Editing a minibinder against DifB

The target is the DifB protein from Pseudomonadota, possibly a single domain of it, and the binder is a 93-residue miniprotein. Every structure and outcome here is a computed prediction, and none rests on a binding measurement.

Target sequence: MSATVKLKHALAKELRKAALAFPETVEDFPWGHNAFKVAGKKAFLFMGEDEKGGWSASMKLPFRNDEALAVKGAQRTEYGLGRAGWITFRFTAKAKPPMPKLIDYLDESWRAVAPKKLSAAFAPPAVPKRRKAT

Starting design: NFLGLSFEGYKNYDELVEIVKKALEEAIEVLKTTKDDDERYRKIQEVAKKYGLDSDEFAMAIMFMAEKEGSVDKFIEAVAKNPEKYVKSLIPQ

The starting binder lays its third helix across a site made of strands, loops and a short helical stretch. Binder Met60 packs among target Trp31, Phe46, Ser58, Thr77, Leu81 and Trp86, while binder Phe64 meets target Trp31, His33 and Phe46. From helix 2, Tyr41 covers target Gly80, Leu81 and Ala84. Binder Asp38, Asp54, Glu57 and Glu67 form salt bridges with target Arg83, Lys42, Lys37 and Arg90, respectively. Each round makes three binder edits to the incumbent, the best design so far, so individual effects can only be inferred.

Round 1 makes p.Asp38Glu, p.Phe64Asp and p.Gln93Tyr, and scores far below the incumbent. The variant cannot be placed reliably on the target. A likely cause is the exchange of Phe64's ring for a carboxylate, which is costly to bury against target Trp31 and Phe46.

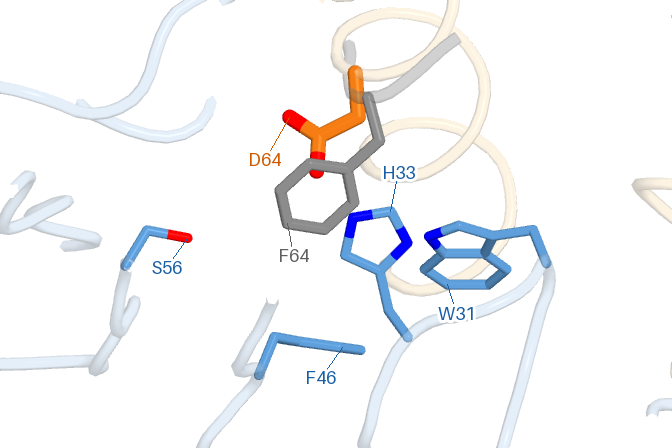
The p.Phe64Asp variant on the earlier pose, near target Trp31, His33 and Phe46, with the old side chain gray, the new orange and target residues blue. Throughout, dashed lines are the polar contacts of just the one model drawn; only those that persist from model to model count as bonds in the text.

In round 2, p.Asn1Asp, p.Leu31Tyr and p.Asp54Ser are predicted to be tolerated. Binder Asp1 sits near the like-charged target Asp28, and Tyr31 takes over the leucine's packing on target Tyr79. Ser54 gives up the salt bridge to target Lys42, which therefore looks dispensable.

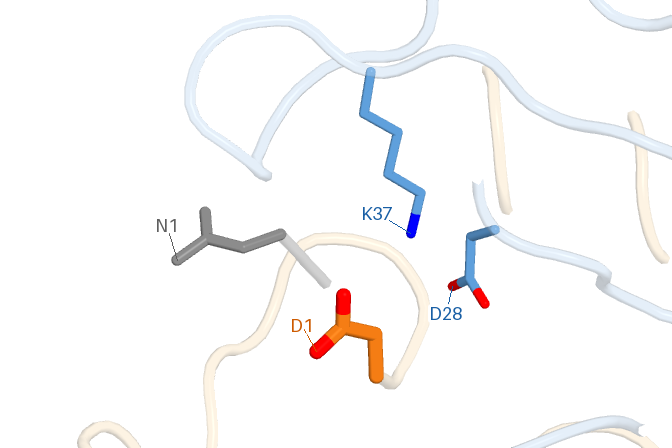
The p.Asn1Asp edit near target Asp28 and Lys37, with the old binder laid onto the new pose.

Round 3, with p.Leu31Phe, p.Phe64Leu and p.Glu67Lys, is expected to hurt. Its pose is uncertain. Leucine keeps position 64 hydrophobic but lacks a flat face for the target's aromatic rings, and lysine at 67 would turn attraction to target Arg90 into repulsion. Either could be responsible.

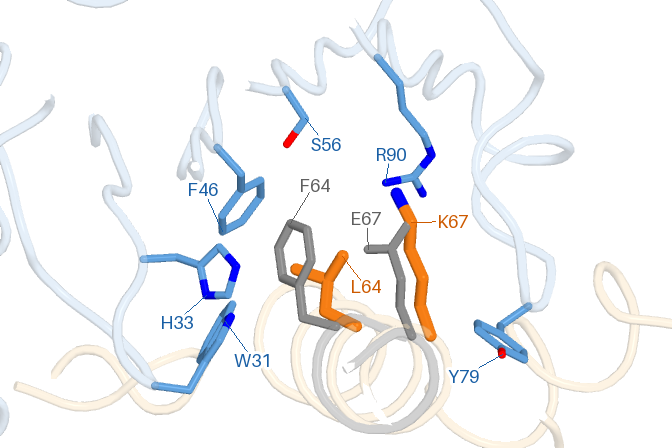
The p.Phe64Leu and p.Glu67Lys edits on the earlier pose, with target Trp31, His33, Phe46 and Arg90.

Round 4 combines p.Leu31Ala, p.Asp37Leu and p.Glu57Lys, and scores below the incumbent. No dependable pose emerges. The charge reversal at binder position 57 would put a lysine beside target Lys37, and Ala31 offers less surface to target Tyr79.

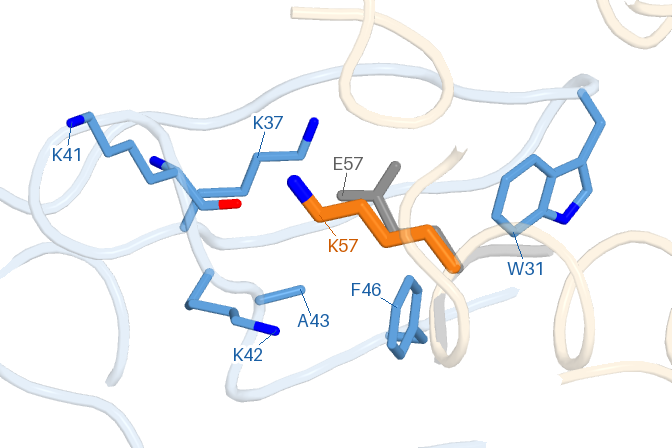
The p.Glu57Lys edit on the earlier pose, near target Lys37, Lys41 and Lys42.

For round 5, p.Leu3Lys, p.Asp38Asn and p.Glu67Phe are predicted to be damaging. With the placement in doubt, the old contacts are the only guide. Two acids that paired with target Arg83 and Arg90 are gone, which plausibly matters more than Leu3's glancing contact with target Trp31.

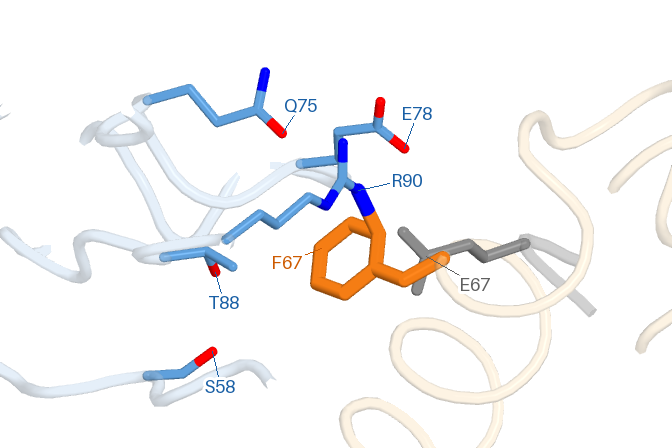
The p.Glu67Phe edit with target Glu78, Thr88 and Arg90.

Round 6 brings p.Leu31Gln, p.Val72Gly and p.Gln93Lys, and scores level with the incumbent. Binder Gln31 still rests on target Tyr79, Gly72 loses the valine's contact with that ring, and Lys93 only grazes target Met1. These outer contacts appear to contribute little.

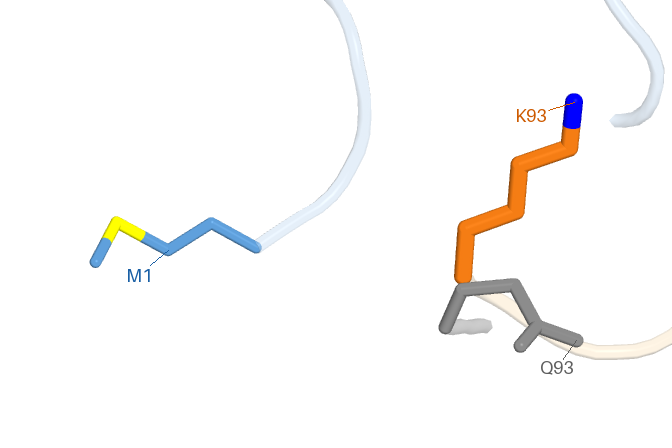
The p.Gln93Lys edit beside target Met1.

The edits of round 7, p.Leu3Val, p.Met60Ser and p.Pro92Trp, are expected to hurt. The binder has no settled position. Binder Leu3 and Pro92 had little or no target contact, so suspicion falls on Ser60, too short and polar to fill the pocket lined by target Phe46, Leu81 and Trp86.

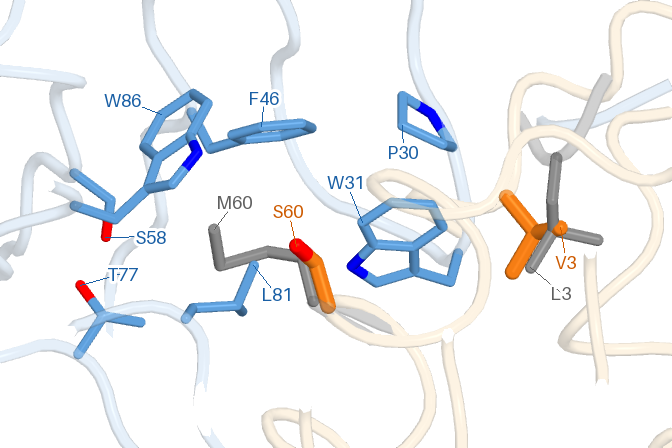
The p.Met60Ser and p.Leu3Val edits on the earlier pose, with target Trp31, Phe46, Leu81 and Trp86.

Round 8 tries p.Asn1Gln, p.Glu57Leu and p.Ala61Trp, with no clear predicted change. Binder Leu57 trades the salt bridge to target Lys37 for packing on target Ala43 and Phe46, perhaps an even exchange. Trp61 contacts target Trp31 as the alanine did, and Gln1 stays at the margin.

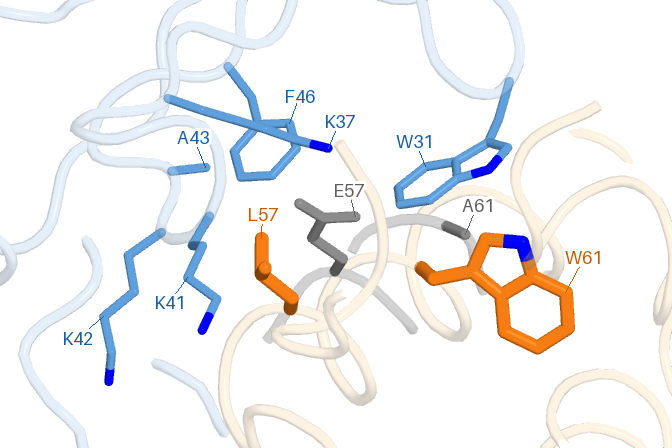
The p.Glu57Leu and p.Ala61Trp edits with target Trp31, Lys37, Ala43 and Phe46.

In round 9, p.Met60Gln, p.Phe64Ile and p.Gln93Met are predicted to be severely damaging. The pose becomes unreliable. Glutamine approaches methionine in length but brings an amide into a largely nonpolar pocket, while isoleucine removes the neighboring ring. Both central contacts probably suffer.

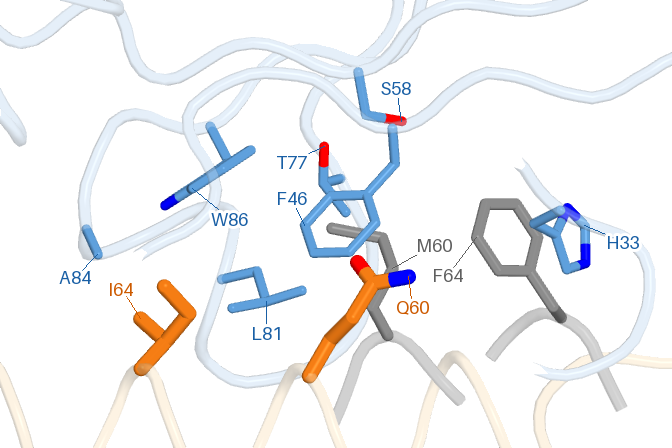
The p.Met60Gln and p.Phe64Ile edits among target His33, Phe46, Leu81 and Trp86.

Round 10, carrying p.Gly4Pro, p.Glu57Asp and p.Met63Ile, scores below the incumbent. Its placement is doubtful. Binder Asp57 has less reach toward target Lys37, branched Ile63 may not follow methionine along target Thr77, Glu78 and Tyr79, and Pro4 constrains a loop. The causes cannot be separated.

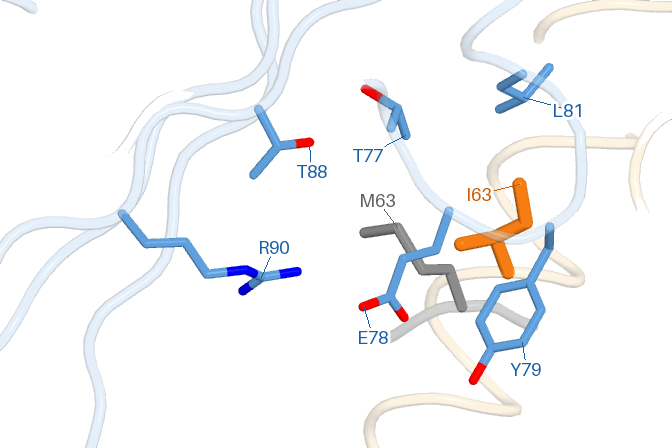
The p.Met63Ile edit beside target Thr77, Glu78 and Tyr79.

Round 11 introduces p.Asp54Gln, p.Met63Val and p.Gln93His, which are predicted to be tolerated. Binder Val63 keeps only target Tyr79, Gln54 brushes target Lys42, and His93 leaves target Met1. Binder Asp56 also loses its hydrogen bond to target Trp86. The contacts do not explain why these losses cost so little, but branching at 63 is evidently acceptable here.

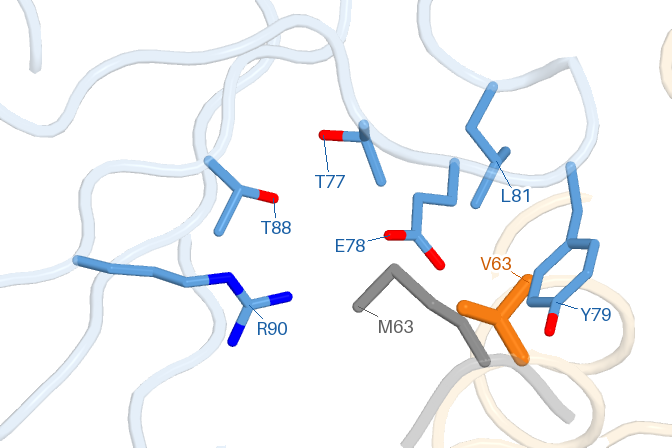
The p.Met63Val edit beside target Thr77, Glu78 and Tyr79.

With p.Leu3Phe, p.Tyr41Thr and p.Ala61Glu, round 12 is expected to hurt. No trustworthy complex is predicted. Threonine probably cannot cover target Gly80, Leu81 and Ala84 as the tyrosine ring did. Binder position 61 accepted bulk in round 8, but a charge against target Trp31 may be less welcome.

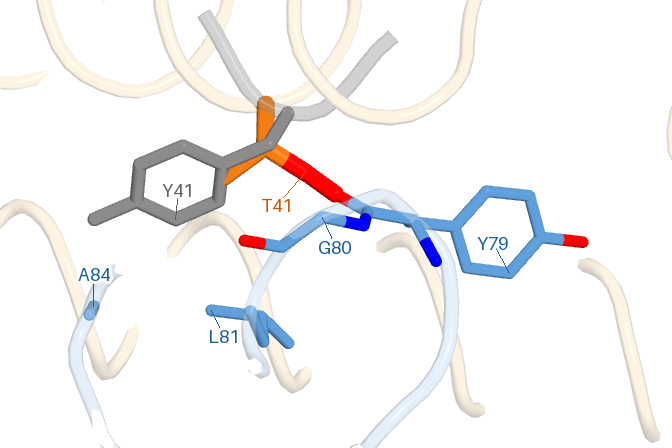
The p.Tyr41Thr edit with target Gly80, Leu81 and Ala84.

Round 13 applies p.Arg40Lys, p.Asp54Gly and p.Glu57Ala, and scores below the incumbent. The binding mode is unclear. The salt bridges to target Lys42 and Lys37 have each been given up before without net cost, but here both go, and alanine has little of leucine's packing surface to compensate.

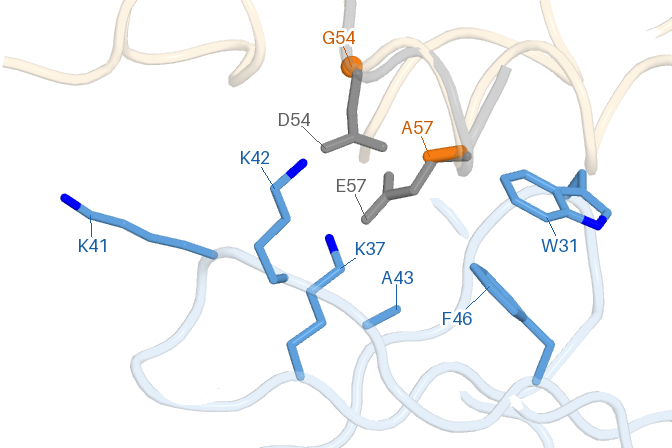
The p.Glu57Ala and p.Asp54Gly edits on the earlier pose, near target Lys37 and Lys42.

Round 14 makes p.Asp54Glu, p.Ala59Met and p.Met63Lys, and scores above the incumbent. Binder Met59 adds target Tyr79 to the alanine's contact with target Leu81. Lys63 packs on target Thr77 and Tyr79, presumably through its long hydrocarbon stem, despite the like charge of target Arg90 nearby. Glu54 packs on target Lys42 in place of the salt bridge. All three edits are carried forward.

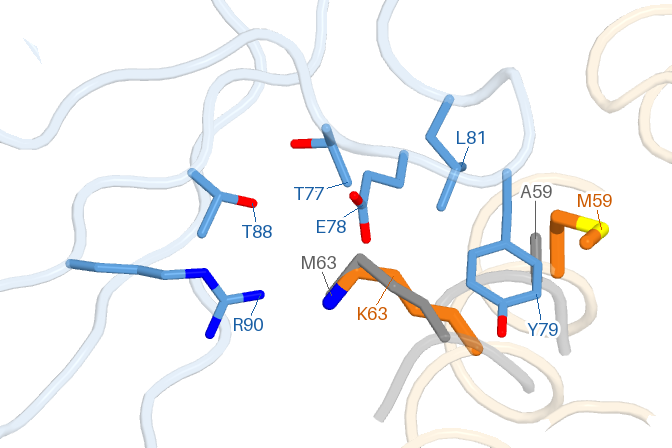
The p.Met63Lys and p.Ala59Met edits with target Thr77, Tyr79, Leu81 and Arg90.

In round 15, p.Asp37Pro, p.Arg42Glu and p.Glu57Leu are predicted to be advantageous. Binder Leu57 again exchanges its salt bridge for target Ala43 and Phe46, and binder Phe2 gains target Trp31. Pro37 touches target Tyr79 more lightly than the aspartate did. Glu42 has no stable contact, though an acid may suit this basic surface. Leu57 also appeared in the neutral round 8, so it cannot simply take the credit. This variant becomes the incumbent.

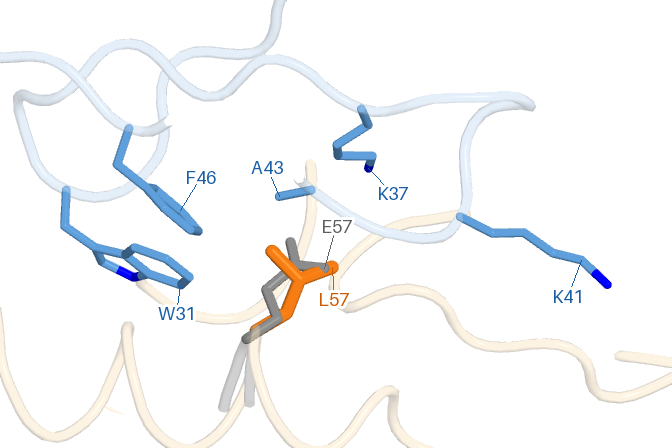
The p.Glu57Leu edit with target Lys37, Ala43 and Phe46.

Round 16, with p.Leu31Val, p.Gln45Glu and p.Met59Ala, is expected to help. Binder positions 31 and 45 have no lasting target contact before or after, and the restored Ala59 keeps only target Leu81. The gains lie elsewhere: binder Phe2 adds target Phe46 and a backbone hydrogen bond to target Lys37, and binder Asp38 pairs with target Arg76, while Leu57 leaves Phe46. The binder may have reseated slightly. These edits are kept.

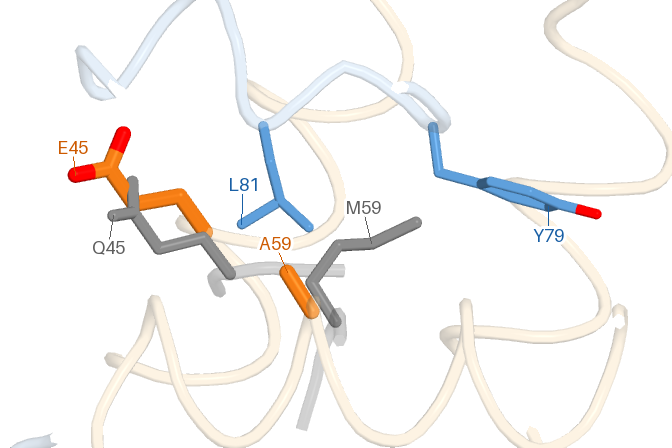
The p.Met59Ala and p.Gln45Glu edits, with target Tyr79 and Leu81.

Round 17 tests p.Phe2Tyr, p.Lys63Ile and p.Glu67Asp, and scores far below the incumbent. The pose can no longer be trusted. Binder Phe2 lay against target Pro30, Trp31 and Phe46, where an added hydroxyl may fit poorly. Ile63 and Asp67 also shorten two side chains that rested on target Tyr79.

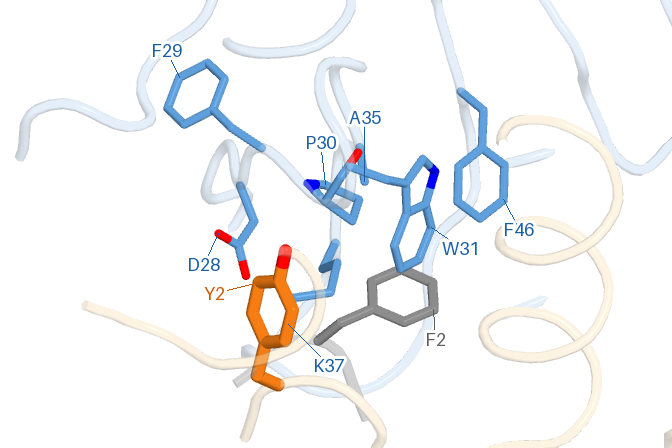
The p.Phe2Tyr edit among target Pro30, Trp31, Lys37 and Phe46.

Round 18 combines p.Gly4Asp, p.Asp38Glu and p.Glu54Asn, and is predicted to be strongly damaging. Binder Asp4 picks up target Gly40 and Lys41, but Glu38 loses both the salt bridge to target Arg76 and the packing on target Arg83. Asn54 only skims target Lys42, and binder Tyr41 loses target Ala84. Since position 54 has accepted neutral residues, the extra methylene at 38 is the stronger suspect.

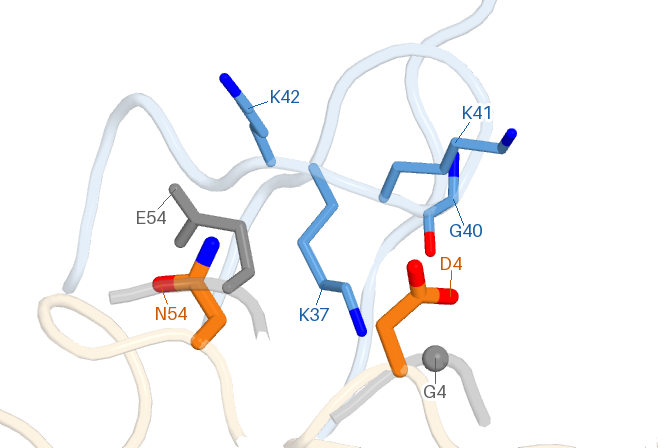
The p.Gly4Asp and p.Glu54Asn edits near target Gly40, Lys41 and Lys42.

The best design is the one from round 16, which scores far above the start and has a confidently predicted interface. It carries p.Leu31Val, p.Asp37Pro, p.Arg42Glu, p.Gln45Glu, p.Asp54Glu, p.Glu57Leu and p.Met63Lys. In its final model, binder Glu42 forms a salt bridge with target Arg83, and Leu57 packs on target Lys37.

Final design: NFLGLSFEGYKNYDELVEIVKKALEEAIEVVKTTKDPDERYEKIEEVAKKYGLESDLFAMAIKFMAEKEGSVDKFIEAVAKNPEKYVKSLIPQ

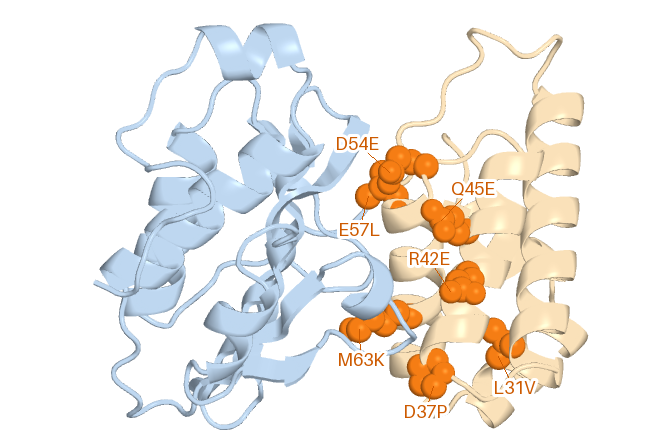
The final complex, target pale blue and binder pale orange, with side chains that differ from the start as orange spheres.

For this target, the predictions favor a hydrophobic center: methionine at binder position 60 against target Phe46, Leu81 and Trp86, phenylalanines at 2 and 64 around target Trp31, and tyrosine at 41 over target Gly80 to Ala84. Around it they favor acids facing basic residues, with binder Asp38 at target Arg76, Glu42 at target Arg83 and Asp56 at target Lys60. Leucine suits binder position 57, lysine suits 63 and alanine suffices at 59, while 31 and 93 are permissive.

The predictions argue against polar residues at binder position 60, losing the ring at 41 or 64, replacing Asp38 even with glutamate, and putting a lysine at 57 beside target Lys37. Every variant that changes Glu67 or places isoleucine at 63 also scores lower. Because each of these edits arrives with two others, the preferences remain inferences.